Sequence variation in a minibinder against ribosomal protein bL17

The target is the bacterial large ribosomal subunit protein bL17.

Target sequence: MSRHRINGRKLGRNTNQRKALFKGLLNSLIIQEELKTTQTKAKAVQRLFDQLVTKAKPSTVHARRLLHAFLGNKNSVNKLVDDLIKRFGQRQSGFTRVTKLGLRRGDNAQIVKLELVDKSTPDSKQTQETTKSPKETTKNPKN

Starting binder sequence: SIEETKTLVAWAKDYLITLRNFYRKVIRGAEEDGDDEVVRDLKAFYRYIKKNYQEFLAMFQAMLAALQ

In silico complex, binder last:
């Protein structure tokens, strides 16, 4: 192995890749409800997502247009506004959780899992937190 | 209506300022972590978002001019 002074000759993203990186991460977080990435990217995505949630709360046509400017994906906007906001309910902050997964081998970057605190799949992992108060699961279709 | 469009223009102008301040904080976080690649990625993302919102503002301003 050669020690070509890892000057990062090949590490740079082109302009299009840089513009799309965080858009893609945000879309993945919304659709998959979790992602693995470096800690620095996760911190940034977490802040960006919190702002998107705040902007989604009014559920207005203008809010959806603003969200589309961030996400560029109608399905992600619809899920955020129509599903995730309702699942977060009264929560005002802390919409995501970060879990350290260890260091990536090549560059020792800290890898983390960034995930929504209230995921859509049945949460079998919350057995340790089953002391939650009774739920108000009235499947009330309308009024 | 003219009044609703004026409100949208004012809101869009204020949001561009708020967006800039918010992104400065996010970018500063990456700078403090020493991750120059993430800083460059965040700056590129901010420029993309800002351009989209400036186009929205221009659209609302044109609508207001047409209503008056």
């Amino acid at each position: 192995m050669s020690r070509h002074r890892i000057n990062g000759r090949k590490l740079g993203r082109n302009t299009n890749q840089r513009k799309a990186l965080f858009k893609g991460l945000l879309n993945s977080l919304i659709i998959q409800e979790e992602l693995k990435t470096t800690q620095t990217k996760a911190k940034a995505v977490q802040r960006l997502f919190d702002q998107l949630v705040t902007k989604a709360k009014p559920s207005t046509v203008h809010a959806r247009r603003l969200l589309h400017a961030f996400l560029g994906n109608k399905n992600s906007v619809n899920k955020l506004v129509d599903d995730l906001i309702k699942r977060f309910g009264q929560r005002q902050s802390g919409f995501t959780r970060v879990t350290k997964l260890g260091l990536r081998r090549g560059d020792n970057a800290q890898i983390v899992k960034l995930e929504l605190v209230d995921k859509s799949t049945p949460d079998s992992k919350q057995t340790q937190e089953t002391t939650k108060s009774p739920k108000e699961t009235t499947k009330n279709p309308k009024n | 209506s003219i009044e609703e469009t004026k409100t949208l223009v004012a809101w869009a102008k204020d949001y561009l300022i708020t967006l800039r301040n918010f992104y400065r904080k996010v970018i500063r976080g990456a700078e403090e972590d020493g991750d120059d690649e993430v800083v460059r990625d965040l700056k590129a993302f901010y420029r993309y978002i800002k351009k989209n919102y400036q186009e929205f503002l221009a659209m609302f301003q044109a609508m207001l001019a047409a209503l008056q």

All structures and mutation effects described here are inferred from computational predictions rather than measured.

1. The first candidate carries F22I in helix 1 of the binder, where Phe22 rests against target Arg47, Leu48 and Gln51. The predicted effect is strongly positive, and the candidate becomes the parent sequence. Ile22 lies against target Gln51, Lys55 and Phe70, while binder Asp14 and Tyr15 gain hydrogen bonds to target His62. The smaller, branched side chain probably lets the helix settle into a better fit.

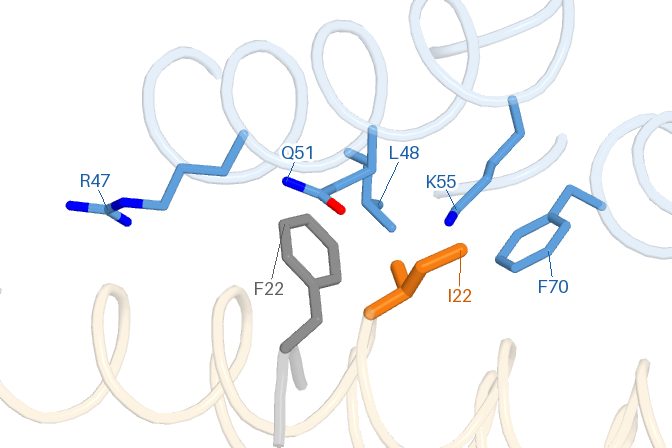
F22I near target Arg47, Leu48, Gln51, Lys55 and Phe70, with the old side chain gray, the new one orange and target residues blue. Here and below, any dashes link polar atoms that lie close in one sampled model; the text goes by what most predictions agree on, which may be fewer bonds.

2. R40L and F56E both alter helix 2. Binder Arg40 lies against the like-charged target Arg18, and Phe56 has no stable partner. The pair is predicted to be beneficial and is carried forward. Leu40 still touches target Arg18, and Glu56 forms a salt bridge with target Arg65. Either relief of repulsion or the new charge pair could account for the gain.

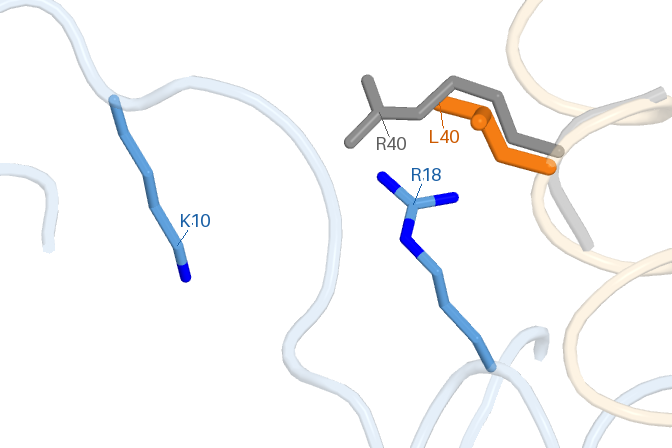
R40L with target Lys10 and Arg18.

3. V38T places a hydroxyl group in helix 2, where binder Val38 nestles among target Phe22, Thr40 and Lys41. The mutation is predicted to be strongly deleterious and is discarded. Thr38 has the same neighbors and hydrogen bonds to Lys41, while contacts around binder Trp11 rearrange. Since threonine and valine are similar in shape, a likely cost is the partial burial of a polar group, which the hydrogen bond does not repay.

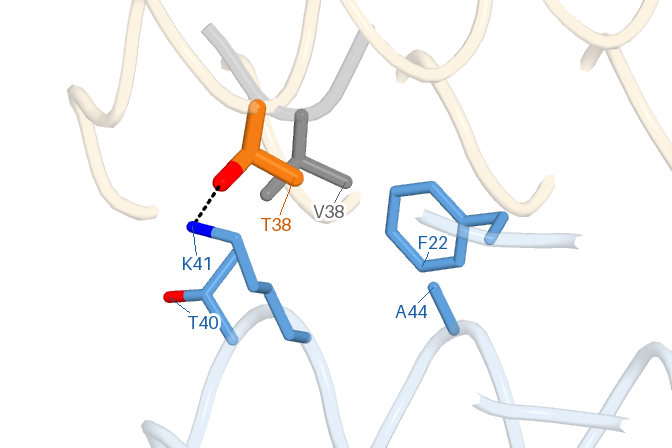
V38T with target Phe22, Thr40, Lys41 and Ala44.

4. Y15D and A44D add a carboxylate to each helix. Binder Tyr15 touches target His62, Arg65 and Leu66 and hydrogen bonds to the His62 backbone; binder Ala44 touches target Arg18 and Lys19. The predicted effect is strongly negative, so the parent sequence stands. Asp15 hydrogen bonds to His62 and still touches Leu66. Asp44 forms a salt bridge with Arg18, but binder Glu37 loses its own, so the new pair may merely replace an old one. This candidate alone cannot separate the two mutations.

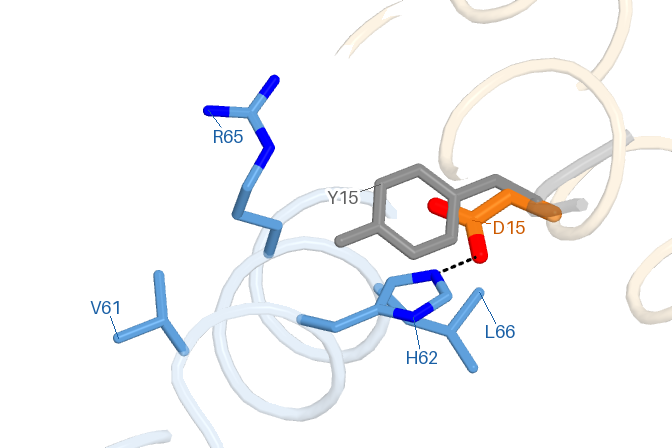
Y15D with target Val61, His62, Arg65 and Leu66.

5. D41E lengthens an acidic side chain in helix 2. Binder Asp41 forms salt bridges with target Arg13 and Arg18 and sits against target Leu21 and Phe22. This candidate is predicted to be deleterious and is not retained. Glu41 touches Arg18, Leu21 and Phe22 without forming the salt bridges. The extra methylene apparently carries the charge out of position.

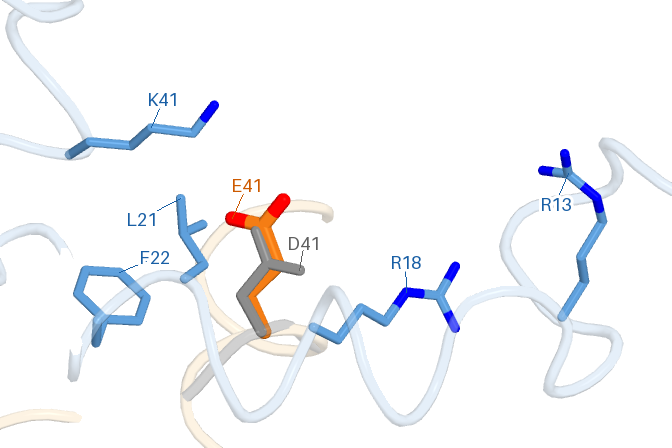
D41E with target Arg13, Arg18, Leu21, Phe22 and Lys41.

6. This candidate combines Y15D, L40R and F60Y. Binder Tyr15 lies on target His62, Arg65 and Leu66; in helix 2, Leu40 meets target Arg18 and Phe60 grazes Arg65. The combination is predicted to be neutral, leaving the parent sequence in place. Asp15 hydrogen bonds to His62 and Tyr60 to Arg65, while Arg40 brings a positive charge near Arg18. Gains and losses may cancel. The tolerance of Y15D here casts suspicion on A44D in candidate 4.

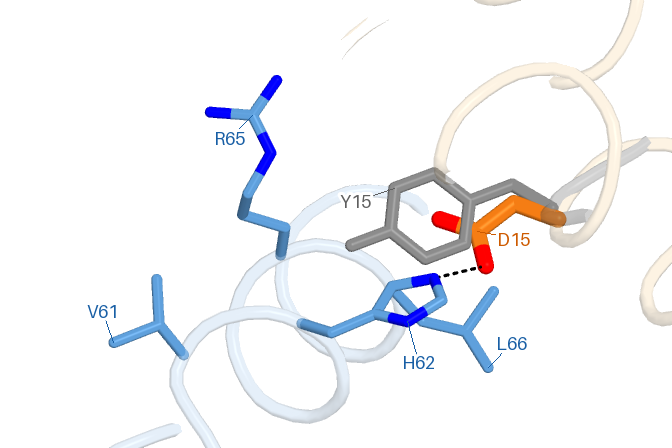
Y15D beside target Val61, His62, Arg65 and Leu66.

7. V38L, L42I and A44V reshape the nonpolar face of helix 2. Binder Val38 contacts target Phe22, Thr40 and Lys41, binder Leu42 contacts target Phe22 and Ala44, and binder Ala44 contacts target Arg18 and Lys19. Together they have a strongly negative predicted effect, and none is kept. Leu38 retains its neighbors, but Ile42 loses target Ala44 and Val44 loses target Lys19. All the replacements are hydrophobic, which suggests that size and branching matter on this face.

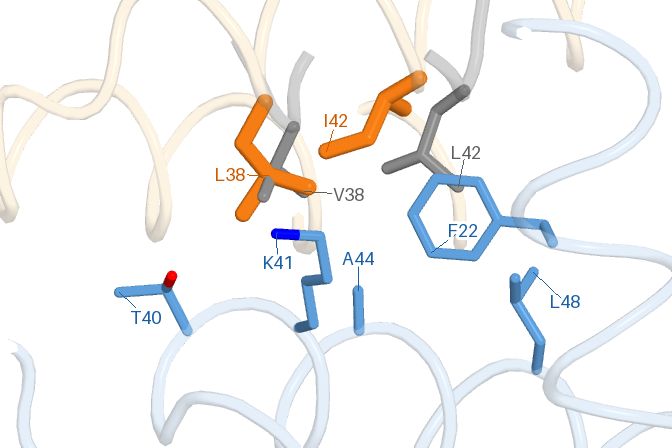
V38L and L42I with target Phe22, Thr40, Lys41, Ala44 and Leu48.

8. D41Y substitutes an aromatic ring for binder Asp41, the partner of target Arg13 and Arg18. It is predicted to be strongly deleterious and is rejected. The binder adopts a different pose, with Tyr41 against target Leu25, Ser28 and Leu35 and hydrogen bonded to the backbone of target Lys36. Taken with D41E, this suggests that the original site suits a side chain that is both short and acidic.

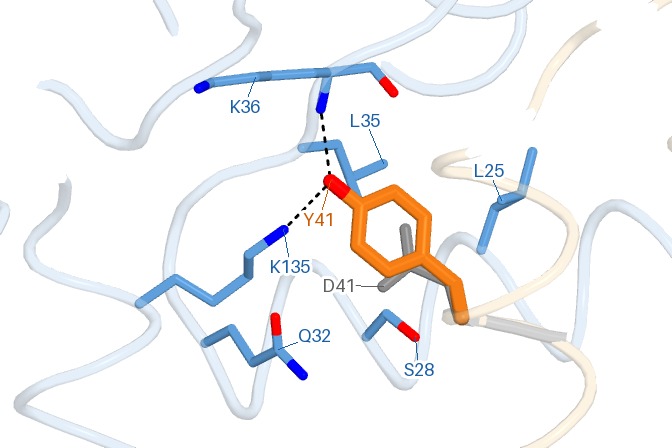
D41Y, with the old binder laid onto the new pose, near target Leu25, Ser28, Leu35 and Lys36.

9. F45M changes the middle of helix 2, where binder Phe45 is surrounded by target Phe22, Lys23, Leu26, Leu48 and Phe70. The predicted effect is negative, and phenylalanine stays. Met45 reaches Phe22, Lys23 and Phe70 but neither leucine. A slender, flexible chain probably fills this hydrophobic pocket less completely than a ring.

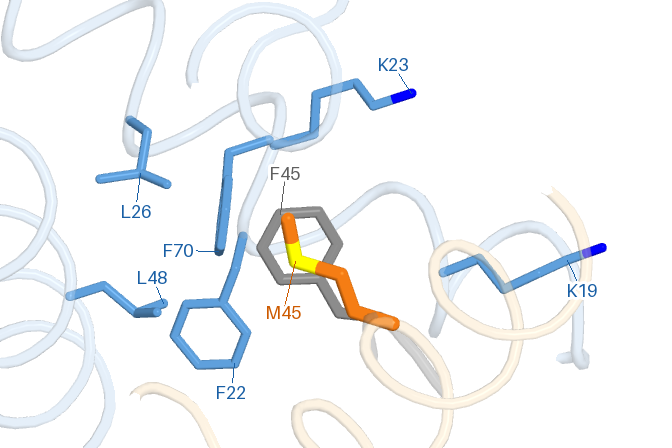
F45M with target Phe22, Lys23, Leu26, Leu48 and Phe70.

10. Y15D is now paired with Y53K. Binder Tyr15 contacts target His62, Arg65 and Leu66, while Tyr53 in helix 2 touches target Ala69 and hydrogen bonds to the Leu66 backbone. The candidate is predicted to be beneficial and becomes the parent sequence. Asp15 and the backbone of binder Trp11 hydrogen bond to His62, whereas Lys53 only brushes Arg65 and Ala69. Removing both bulky rings may ease the fit against this target helix, although neither mutation can be credited alone.

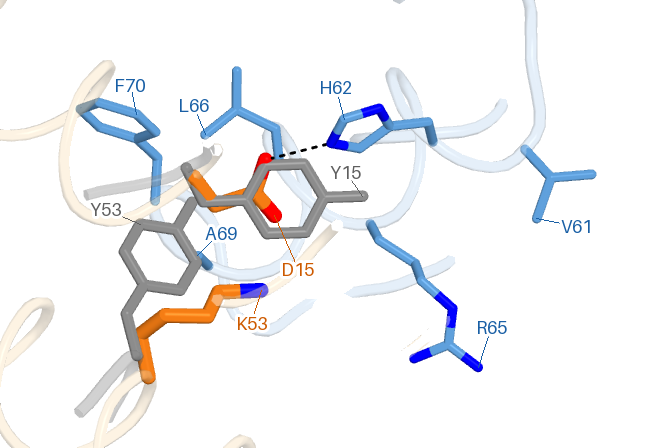
Y15D and Y53K with target His62, Arg65, Leu66 and Ala69.

11. L8P falls early in helix 1, where binder Leu8 leans on target Arg65. With a strongly negative predicted effect, it is set aside. Pro8 makes no lasting contact, the binder shifts, and its Trp11 loses target Val61 and Arg65 along with the hydrogen bond to His62. Proline lacks the amide hydrogen needed within a helix and probably distorts the segment that positions Trp11.

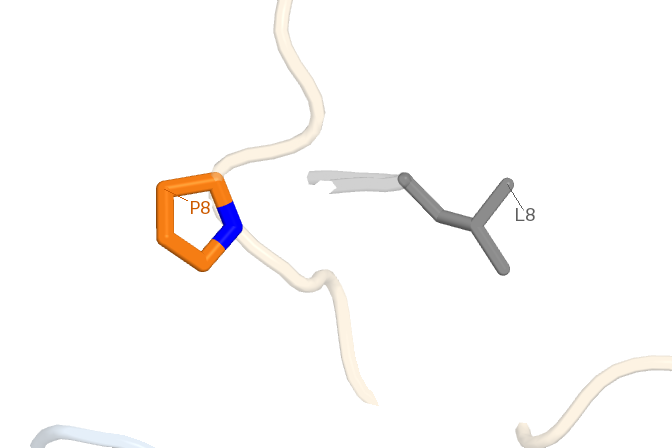
L8P, with the old binder laid onto the new pose and no target residue close enough to be drawn.

12. L40R restores the starting residue where binder Leu40 touches target Arg18. The predicted effect is negligible, and the parent sequence keeps leucine. Arg40 again sits near Arg18, perhaps tolerated because long side chains can turn their charges toward solvent. This points to F56E as the likelier source of the gain in candidate 2, though the surrounding sequence has since changed.

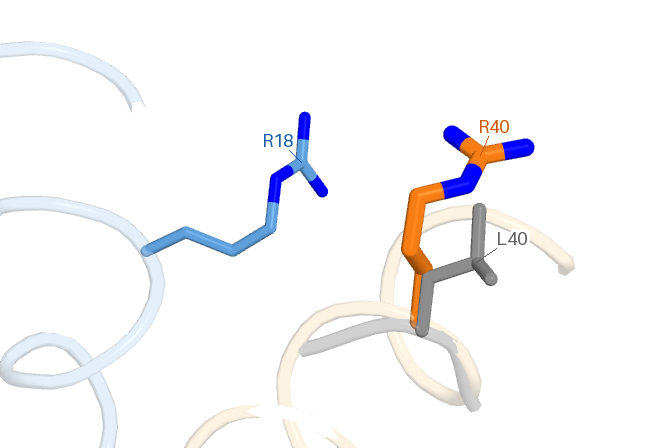
L40R with target Arg18.

13. I22V trims a carbon from binder Ile22, which contacts target Gln51, Lys55 and Phe70. The mutation is predicted to be neutral and is not adopted. Val22 keeps Gln51 and Phe70 but loses Lys55, and binder Phe45 loses touch with Phe70. A compact, branched side chain seems to matter more here than its exact reach.

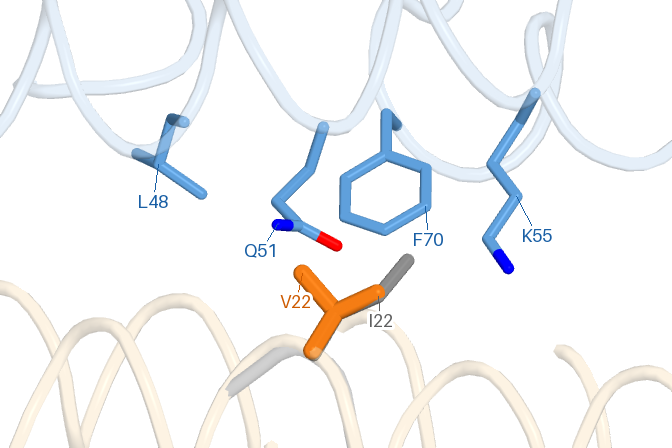
I22V with target Leu48, Gln51, Lys55 and Phe70.

14. D14L and K53W exchange charged residues for hydrophobic ones. Binder Asp14 in helix 1 rests on target His62, and Lys53 makes only glancing contact with target Arg65 and Ala69. The predicted effect is negative, so neither is retained. Trp53 lies against target Leu66 and Ala69, but Leu14 finds no consistent partner and the backbone of binder Trp11 loses its hydrogen bond to His62. Weaker contact around the histidine may outweigh the added packing.

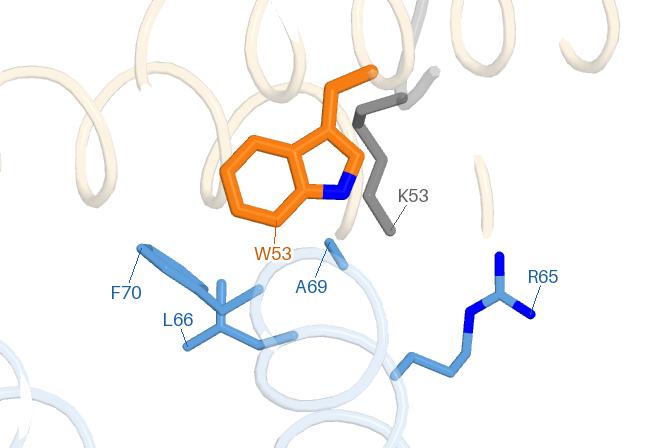
K53W with target Arg65, Leu66, Ala69 and Phe70.

15. L19I, Y23F and F60Y are all conservative mutations. In helix 1, Leu19 touches target Leu66 and Phe70, and Tyr23 touches target Leu48 and Phe70; in helix 2, Phe60 scarcely reaches target Arg65. The set is predicted to be beneficial and enters the parent sequence. Ile19 and Phe23 keep the same partners, Tyr60 hydrogen bonds to Arg65, and binder Thr18 regains contact with Leu66. The new bond, subtly better nonpolar packing, or both may be responsible.

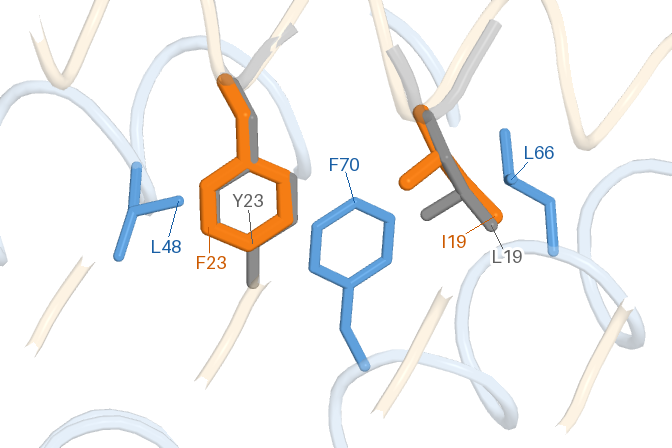
L19I and Y23F with target Leu48, Leu66 and Phe70.

16. W11E introduces an acid in helix 1, where binder Trp11 covers target Val61, His62 and Arg65 and hydrogen bonds to His62 through its backbone. The predicted effect is neutral, and tryptophan remains. Glu11 touches His62 and forms a salt bridge with Arg65, while binder Tyr60 loses its hydrogen bond to that arginine. Charge pairing appears to compensate for the lost contacts.

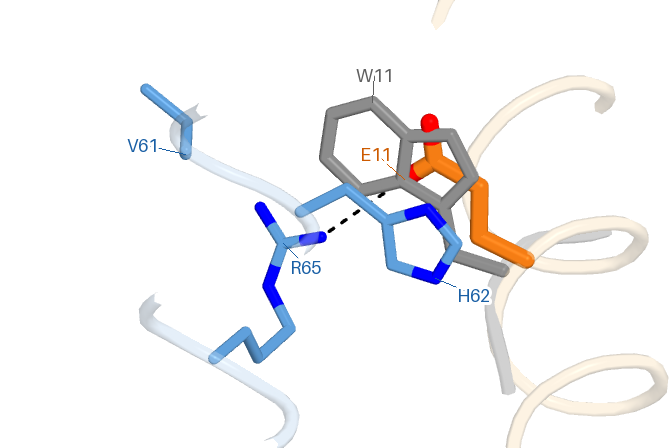
W11E with target Val61, His62 and Arg65.

17. D14Q and D15V remove adjacent negative charges from helix 1. Binder Asp14 touches target His62, and Asp15 hydrogen bonds to it while contacting target Leu66. The pair is predicted to be deleterious and is dropped. Gln14 stays on His62 and Val15 on Leu66, but the hydrogen bonds to His62 from binder positions 11 and 15 disappear. Their loss, or reduced attraction to a basic surface, may explain the result.

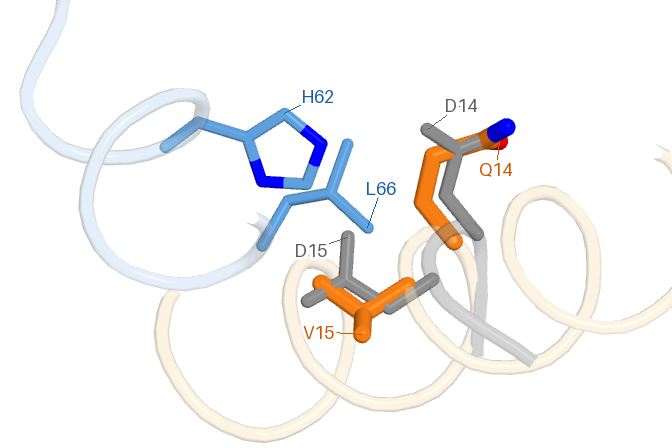
D14Q and D15V with target His62 and Leu66.

The best design overall is candidate 15, which carries Y15D, L19I, F22I, Y23F, R40L, Y53K, F56E and F60Y. Relative to the starting binder, the combined predicted effect is strongly positive, and the interface is modelled with confidence.

Final binder sequence: SIEETKTLVAWAKDDLITIRNIFRKVIRGAEEDGDDEVVLDLKAFYRYIKKNKQEELAMYQAMLAALQ

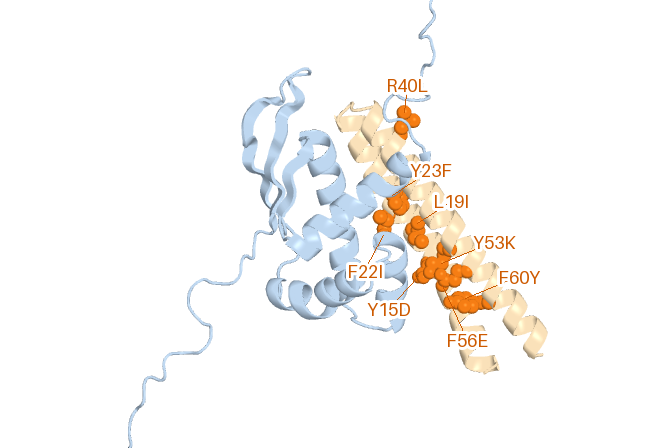
The final complex, with the target pale blue, the binder pale orange and the side chains that differ from the start shown as orange spheres.

Against bL17, the predictions favor a closely fitted hydrophobic center. On helix 1, this means a compact isoleucine or valine at position 22, with nonpolar residues at 19 and 23 covering target Leu48, Leu66 and Phe70. On helix 2, it means phenylalanine at 45, with Val38, Leu42 and Ala44 preserved as a group against the surface around target Phe22.

Around that center, the predictions favor well-placed acidic and hydrogen-bonding groups. Binder Asp41 pairs with target Arg18, binder Asp14 and Asp15 meet target His62, and binder Glu56 and Tyr60 engage target Arg65, although of these only position 41 is varied on its own. Binder position 11 accepts tryptophan or glutamate, and position 40 accepts leucine or arginine. The predictions disfavor proline at position 8, polar threonine at 38, longer side chains at 41, methionine at 45, a bulky ring at 22, and removal of both acids at 14 and 15.